Designing a minibinder for ribosome maturation factor RimP

The target is RimP from Caldisericota, or possibly one domain of it: MEKIEEIVKKSAEILGLIILDMRIMGEEMEATLYRRNGGLTVDDLENATRLIKDDLARIGLEEGYSINLYSPGLDRVLKNRSELDIFSGKIVKFSYVLDDVVKTETGMLKGNEGENVAFDTEEGLKLLPFANLRKVALFEGEFKDRKKGRVRK

The starting binder is: MKKRKYINYYLPDMTKKELEKKFRELVKEGAKVAYADERRVEFIYPDGTIFRLYAKTKKEAEKQ

The predicted pose of the binder on its target:
């Protein structure tokens, strides 16, 4: 199990891919892979599969696994602080607590800034303590450019 | 006997054109088609492995 996880991690590292999620369960392996700023291709997944299979063969397990590879969904809920930097530049829907009320907004994720997280919103830049965030998810909908107020398609 | 193995790729941002291109490449290389539509292609490899390529999320694929 840990040996198989190390194979997947090593294969992704060689290809310059980030592992967002990984699960090895029985004879199945699952991994969500990401290339910073997008652009993960079928070729990337094929190369990862080849490297994984080569390493599995070295320990006698080449024929033993089904391989499931994903890019992140267009509405992925970001799981931790590291992902806030990984997905910097993406449009997100984010929820936070202000005065004991949960608010939800859309904006461009700008990443971690100390204890805060930065979002570029229709109302301008917001810095919110990470402790006050409840949910940050990738958003495939329209985002109005605050400078022009115009949506890009 | 032998347990069937799978290779599944889920790429929700892959375009229909990219999926069609990959489909044609695999057919040209002699892969045996099991299923195809504009968001999903499936092939059976000579060793019995089923290859599936989805231009959709796993969640979307499971609704079908």
């Amino acid at each position: 199990m840990e040996k198989i996880e190390e194979i997947v991690k090593k294969s992704a590292e060689i290809l310059g891919l980030i592992i967002l999620d990984m699960r090895i369960m029985g004879e199945e392996m699952e991994a969500t892979l990401y290339r910073r700023n997008g652009g993960l291709t079928v070729d990337d997944l094929e190369n990862a599969t080849r490297l994984i299979k080569d390493d599995l063969a070295r320990i006698g397990l080449e024929e033993g696994y089904s391989i499931n590879l994903y890019s992140p969904g267009l509405d992925r809920v970001l799981k931790n602080r590291s992902e806030l930097d990984i997905f910097s530049g993406k449009i997100v829907k984010f929820s936070y607590v202000l005065d004991d009320v949960v608010k939800t907004e859309t904006g461009m994720l700008k990443g971690n800034e100390g204890e805060n997280v930065a979002f570029d919103t229709e109302e301008g830049l917001k810095l919110l303590p990470f402790a006050n965030l409840r949910k940050v998810a990738l958003f495939e909908g329209e985002f109005k450019d605050r400078k022009k107020g115009r949506v890009r398609k | 006997m032998k347990k069937r193995k799978y290779i599944n790729y889920y790429l929700p941002d892959m375009t229909k054109k990219e999926l069609e291109k990959k489909f044609r490449e695999l057919v040209k290389e002699g892969a045996k088609v099991a299923y195809a539509d504009e968001r999903r292609v499936e092939f059976i490899y000579p060793d019995g492995t089923i290859f599936r390529l989805y231009a959709k999320t796993k969640k979307e694929a499971e609704k079908q």

All structures and outcomes here are computed predictions, judged at the binding interface, and none is measured.

1. Problem: Binder R4 grazes target S66, while K22 and L53 rest on target V42, with K22 also salt-bridged to E46. How does predicted binding shift with R4M, K22R and L53V? Solution: It shifts sharply downward, so the starting design remains the baseline, the best so far. R22 keeps the lysine's contacts and binder I7 gains target T49, but M4 has no steady partner and V53 hardly reaches V42. The shorter valine may leave that hydrophobic spot poorly covered.

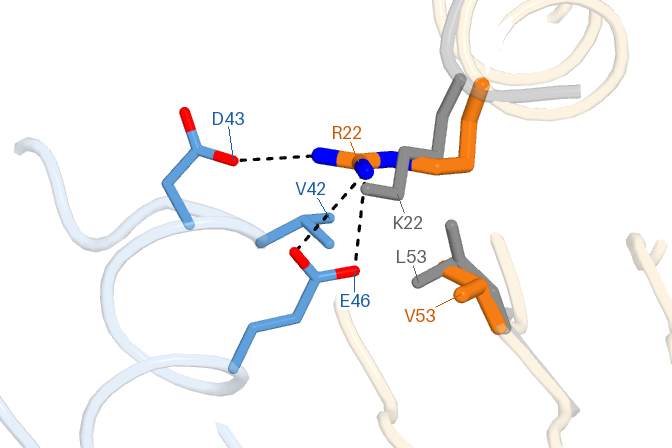
K22R and L53V near target V42, D43 and E46, with old side chains gray, new ones orange and target residues blue. In every panel, a dashed line is a polar contact in that particular model; the text follows the consensus of the predictions, so the two can differ.

2. Problem: Binder K3 forms a salt bridge with target E27, P12 skims the target's S71–L74 loop, and L53 sits against V42. Verdict on K3H, P12R and L53F? Solution: Strongly detrimental in the prediction. No reliable pose emerges, so the new contacts are unknown. Histidine is mostly uncharged, and the other two replacements add bulk; any of these could contribute.

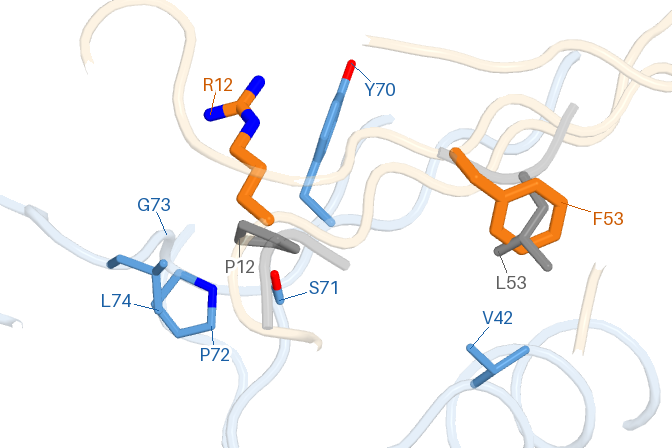
P12R and L53F with target V42 and Y70–L74.

3. Problem: Binder K5 pairs with target E27 and lies on G64, D13 brushes target S71, and L53 meets V42. Should we expect K5A, D13L and L53M to leave binding intact, or change it? Solution: Expect a large change for the worse. The binder adopts a different pose, with A5 only grazing target T49, K53 and I67, L13 still brushing S71, and M53 out of steady contact. Losing both a salt bridge and hydrophobic packing may let it slip.

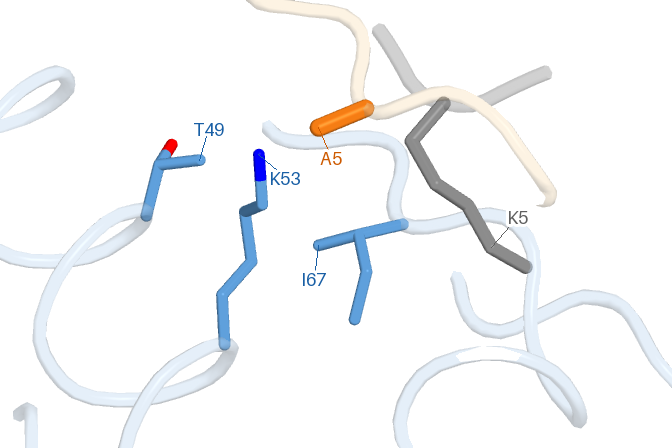
K5A near target T49, K53 and I67, with the two binders superimposed.

4. Problem: Binder Y9 lies among target V42, L45, E46 and L69, hydrogen bonding to T49 and the L45 backbone. Binder L11 touches target L40, V42 and L45, and K22 touches V42 and E46. Is the Y9F, L11M, K22I variant predicted to bind more tightly than the baseline? Solution: No, less tightly. F9 keeps the packing without the hydrogen bonds, M11 trades L40 for T41, and I22 gives up the salt bridge. Binder M14 also leaves V42. New contacts from I7 to target T49 and D13 to S71 apparently cannot repay these losses.

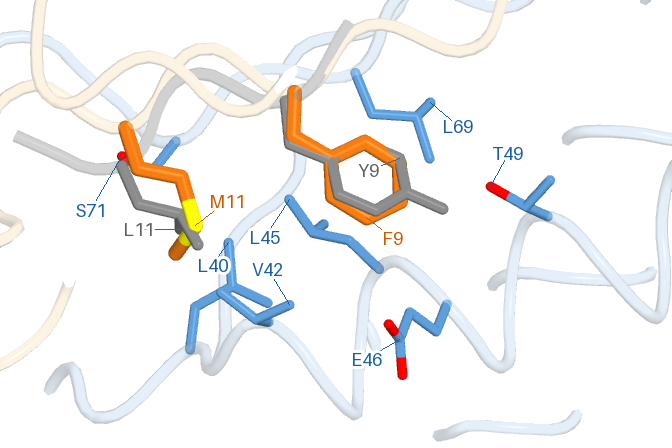
Y9F and L11M among target L40, V42, L45, E46, T49 and L69.

5. Problem: Binder Y10 makes backbone hydrogen bonds with target L69 and S71 and leans on Y70, while M14 and L53 both touch target V42. What happens to predicted binding with Y10F, M14Q and L53G? Solution: It falls steeply, and the binder cannot be placed with confidence. Glycine removes a hydrophobic side chain from a strand and glutamine makes a second V42 partner polar, which seems more disruptive than the loss of Y10's hydroxyl.

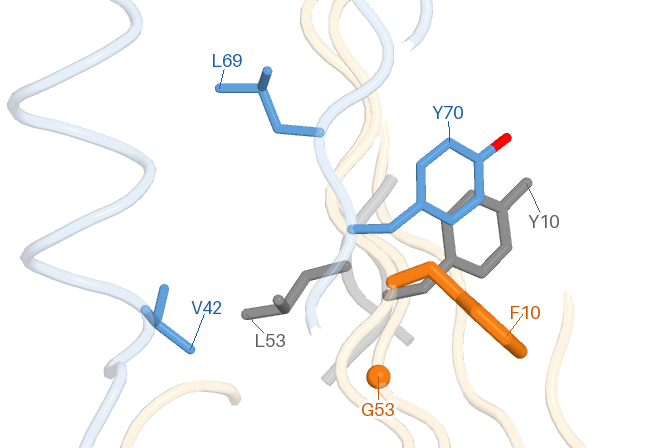
Y10F and L53G beside target V42, L69 and Y70.

6. Problem: Binder Y9 packs and hydrogen bonds against the target's V42–T49 helix and touches L69, P12 skims the S71–L74 loop, and K22 meets V42 and E46. Verdict on Y9L, P12A and K22R? Solution: Predicted to be neutral, and the baseline stays. L9 keeps target L45, E46 and L69 but loses V42 and the hydrogen bonds. R22 preserves the lysine's contacts, and A12 gains a backbone hydrogen bond to S71 and packing on L74. Binder I7, L11 and K59 also pick up target T49, T41 and D75, respectively. Gains and losses may cancel.

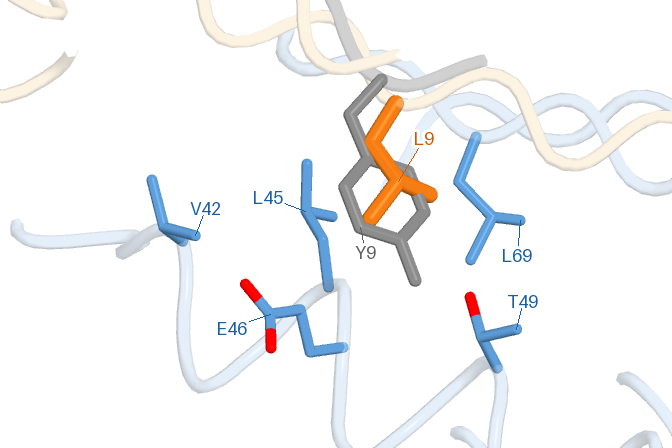
Y9L among target V42, L45, E46, T49 and L69.

7. Problem: Binder Y6 hydrogen bonds through its backbone to target S66 and I67, and L53 covers target V42. Should we expect Y6H and L53R to preserve binding or alter it? Solution: Expect it to be much worse, with no trustworthy pose. Arginine puts a charge where a hydrophobic contact was. Even the uncharged replacements of L53 appear only in poor variants, which suggests that leucine's shape matters too, though it never changes alone.

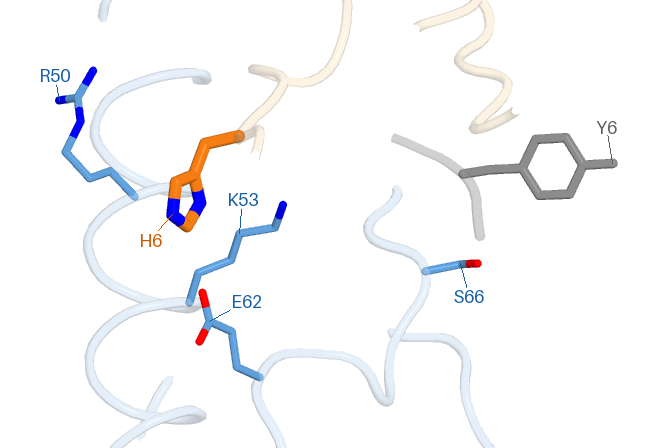
Y6H overlaid on the baseline pose, near target R50, K53, E62 and S66.

8. Problem: Binder Y6 bonds to target S66 and I67, Y9 packs on the target helix and bonds to L45 and T49, and K22 meets V42 and E46. Does the model bind more tightly with Y6F, Y9F and K22N? Solution: No, far less tightly. F6 loses the S66 bond, F9 retains only its packing, and N22 touches V42 without the E46 salt bridge. Binder I7 and L26 gain packing on target T49 and V42, but the combined polar losses probably outweigh it.

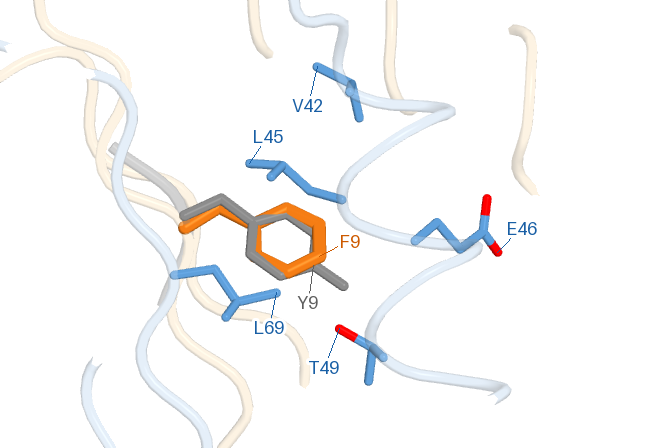
Y9F among target V42, L45, E46, T49 and L69.

9. Problem: Binder L11 nestles against target L40, V42 and L45, and neighboring P12 lightly touches the S71–L74 loop. Which way, if any, does predicted binding move with L11I and P12H? Solution: It moves downward. H12 hydrogen bonds to S71 and rests on L74, but I11 reaches only L40 and T41. Isoleucine branches closer to the backbone than leucine and probably fits this hydrophobic patch less well.

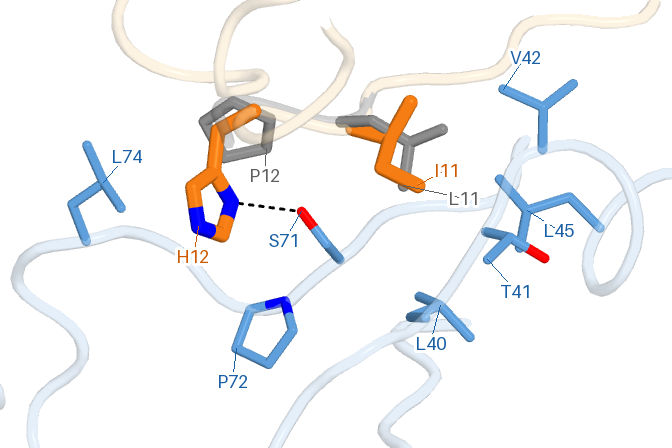
L11I and P12H with target L40–V42, L45, S71, P72 and L74.

10. Problem: Binder L11 again starts against target L40, V42 and L45, and P12 at the edge of the S71–L74 loop. Verdict on L11T and P12S? Solution: Heavily detrimental by prediction, with no dependable pose. Threonine is shorter and more polar than leucine, so it likely leaves the patch unfilled, while serine may loosen the binder's loop.

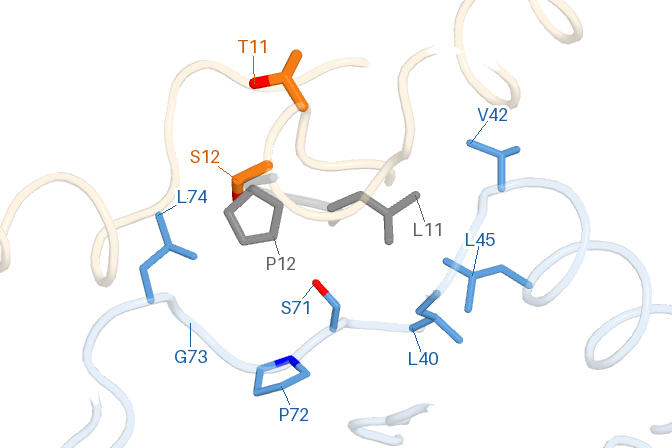
L11T and P12S overlaid on the baseline pose, near target L40, V42, L45 and S71–L74.

11. Problem: Binder K5 contacts target E27 and G64, I7 grazes T49, K53 and I67, and Y9 fits between the target helix and L69. Is binding expected to hold or change with K5Q, I7R and Y9W? Solution: It is expected to become far worse, and the pose is uncertain. Glutamine cannot form the salt bridge, arginine could be repelled by target K53, and tryptophan may be too large. Their effects cannot be separated.

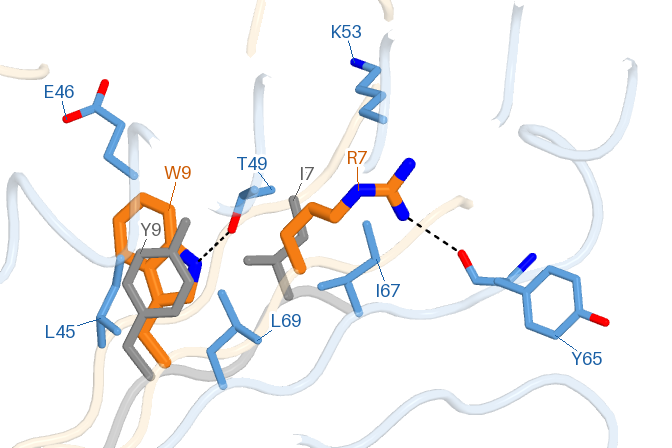
Y9W and I7R near target L45, E46, T49, K53, I67 and L69.

12. Problem: Binder P12 skims the target's S71–L74 loop, while K58 pairs with target E30 and lies on Y70. Is the P12A, K58P variant predicted to bind more tightly than the baseline? Solution: Yes, more tightly, and it becomes the baseline. A12 makes a backbone hydrogen bond to S71 and packs on G73 and L74. P58 has no lasting contact, and binder I7 gains target T49 as M14 leaves V42. Unlike proline, alanine has a backbone NH to donate, a plausible advantage here, although K58P may contribute too.

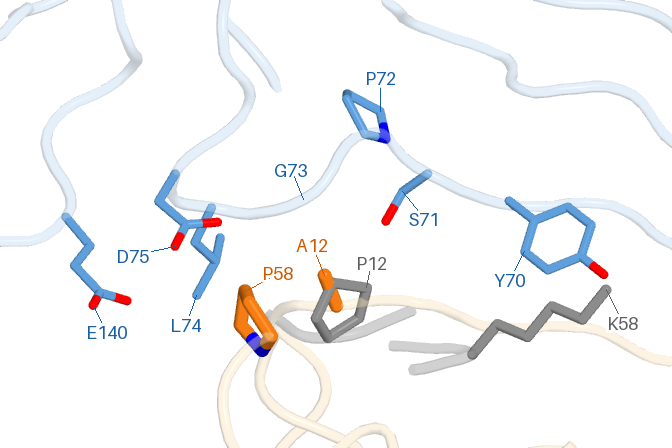
P12A and K58P with target Y70–D75 and E140.

13. Problem: Binder V33, in a loop, and I44 and Y45, in the third strand, have no steady target contacts. Does predicted binding shift with V33P, I44L and Y45L? Solution: It shifts upward, and all three mutations join the baseline. The new residues also stay clear of the target, and binder I7 loses its packing on target T49. The contacts do not explain the gain; an effect on the binder's own fold is possible.

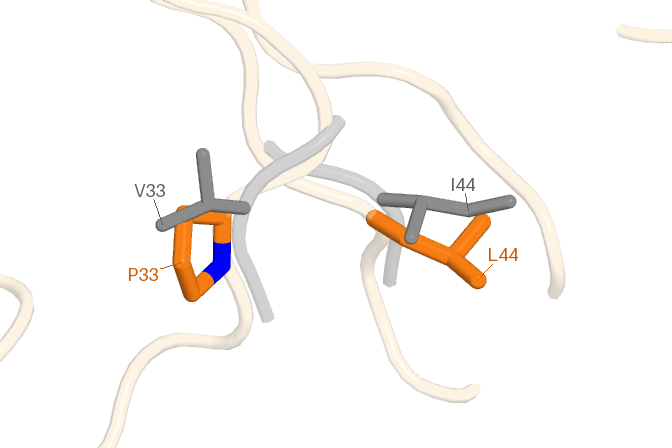
V33P and I44L, with no target residue close enough to draw.

14. Problem: Binder N8 pairs its backbone with target I67 and L69 and hydrogen bonds to N68, while E38 has no regular target partner. Verdict on N8S and E38P? Solution: Predicted to be detrimental. S8 retains those bonds and P38 stays off the interface. Binder I7 regains target T49, but K3 loses its salt bridge to E27, which may account for part of the decline.

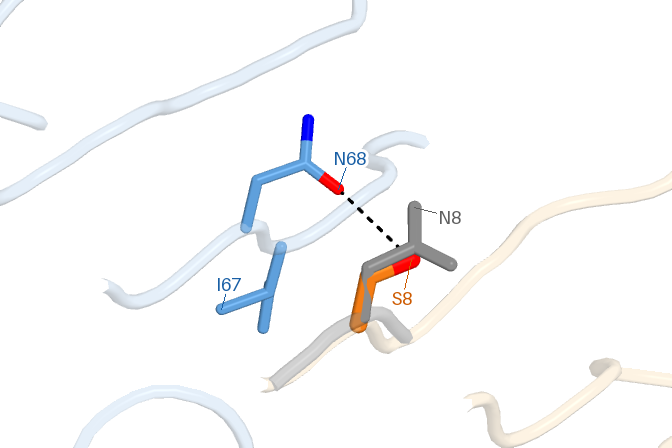
N8S beside target I67 and N68.

15. Problem: Binder N8 bonds to target I67, N68 and L69, and K59 makes no steady contact. Should we expect N8S and K59E to leave binding as it is? Solution: No, expect a change for the worse. S8 again keeps the bonds and E59 finds no partner. This time binder K5 loses its salt bridge to target E27, a possible cause, though neither mutation explains that directly.

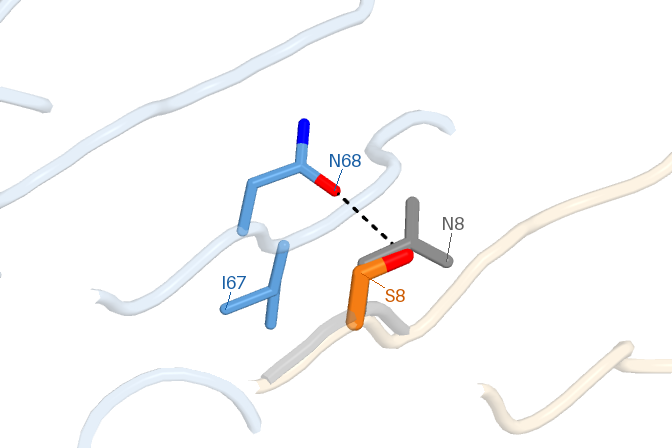
N8S with target I67 and N68.

16. Problem: Binder Y6 makes backbone bonds to target S66 and I67, while A12 bonds to S71 and touches L74. Do Y6E and A12V give tighter predicted binding than the baseline? Solution: No, weaker. Both new residues keep those contacts, and binder Y10 adds a backbone bond to S71. However, binder K3 loses target E27 and K5 loses Y65. Glutamate suits a strand less well than tyrosine and may unsettle this end of the binder.

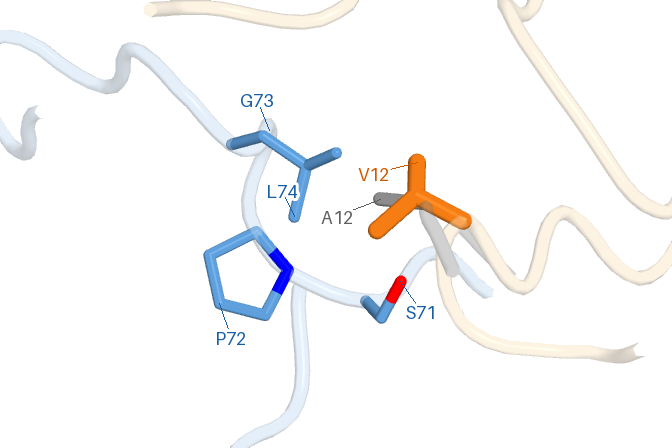
A12V against target S71, P72, G73 and L74.

17. Problem: Binder R4 and K28 lack steady target contacts, and N8 bonds to target I67, N68 and L69. How does predicted binding respond to R4P, N8S and K28R? Solution: It declines. P4 grazes target S66, S8 keeps its bonds and adds packing on N68, and R28 has no partner. Binder I7 gains target T49, but K5 lets go of E27 and G64, perhaps because the adjacent proline constrains the backbone.

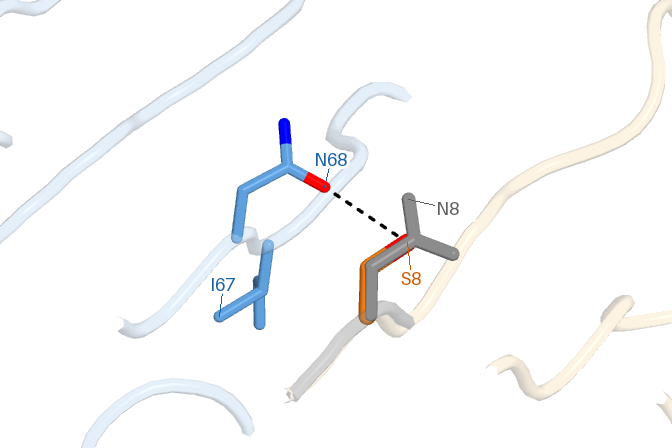
N8S next to target I67 and N68.

18. Problem: Binder R4 has no steady partner, and N8 bonds to target I67, N68 and L69. Verdict on R4P and N8S alone? Solution: Detrimental in the prediction, even without K28R. P4 makes no steady contact, and S8 keeps its bonds and packs on N68. Binder K5, I7 and L11 add target E63, T49 and T41, respectively, so the contacts do not explain the drop. Every N8S variant fares worse, which casts suspicion on serine without isolating it.

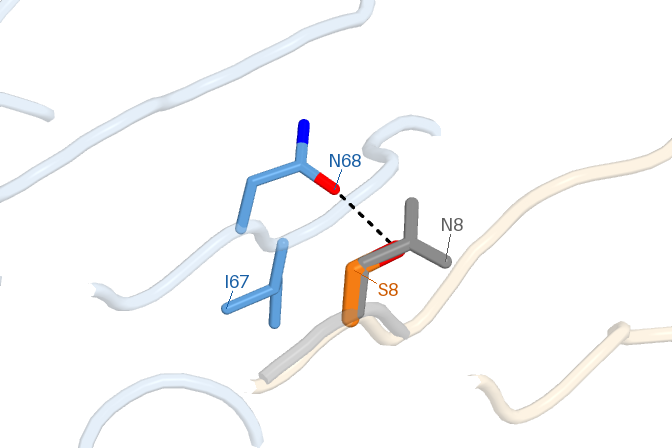
N8S facing target I67 and N68.

The best design comes from step 13 and carries P12A, V33P, I44L, Y45L and K58P. It is predicted to bind better than the start, with a confidently modelled interface: MKKRKYINYYLADMTKKELEKKFRELVKEGAKPAYADERRVEFLLPDGTIFRLYAKTPKEAEKQ

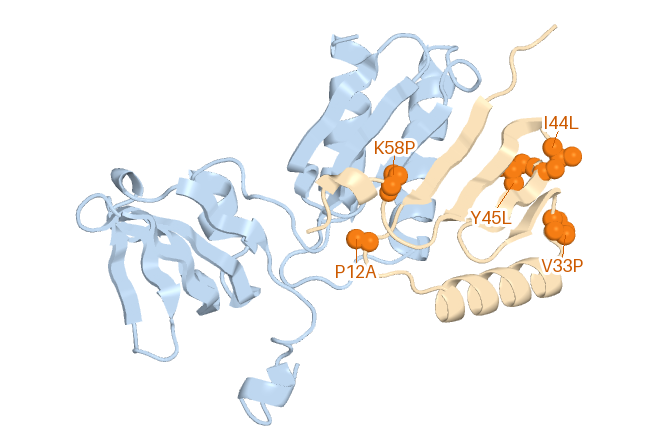
The final complex, with the target pale blue, the binder pale orange and side chains that differ from the start as orange spheres.

The predictions favor a binder strand that pairs with the target's S66–S71 stretch through the backbones of Y6, N8 and Y10, extended by alanine at position 12 against S71 and L74. They favor a hydrophobic cover for target L40, V42, L45 and L69, supplied by leucines at binder positions 11 and 53 and tyrosine at 9, with K22 also resting on V42. Y9 adds hydrogen bonds to the target helix, although leucine is tolerated there in one combination. At the rim, the favored design matches charges: binder K3 and K5 with target E27, K2 with E63, and D47 with K53.

The predictions argue against replacing either leucine, shedding several polar contacts at once, removing the lysines that face E27, or putting serine at binder position 8. Because the mutations always come in groups, these preferences for single positions remain inferences.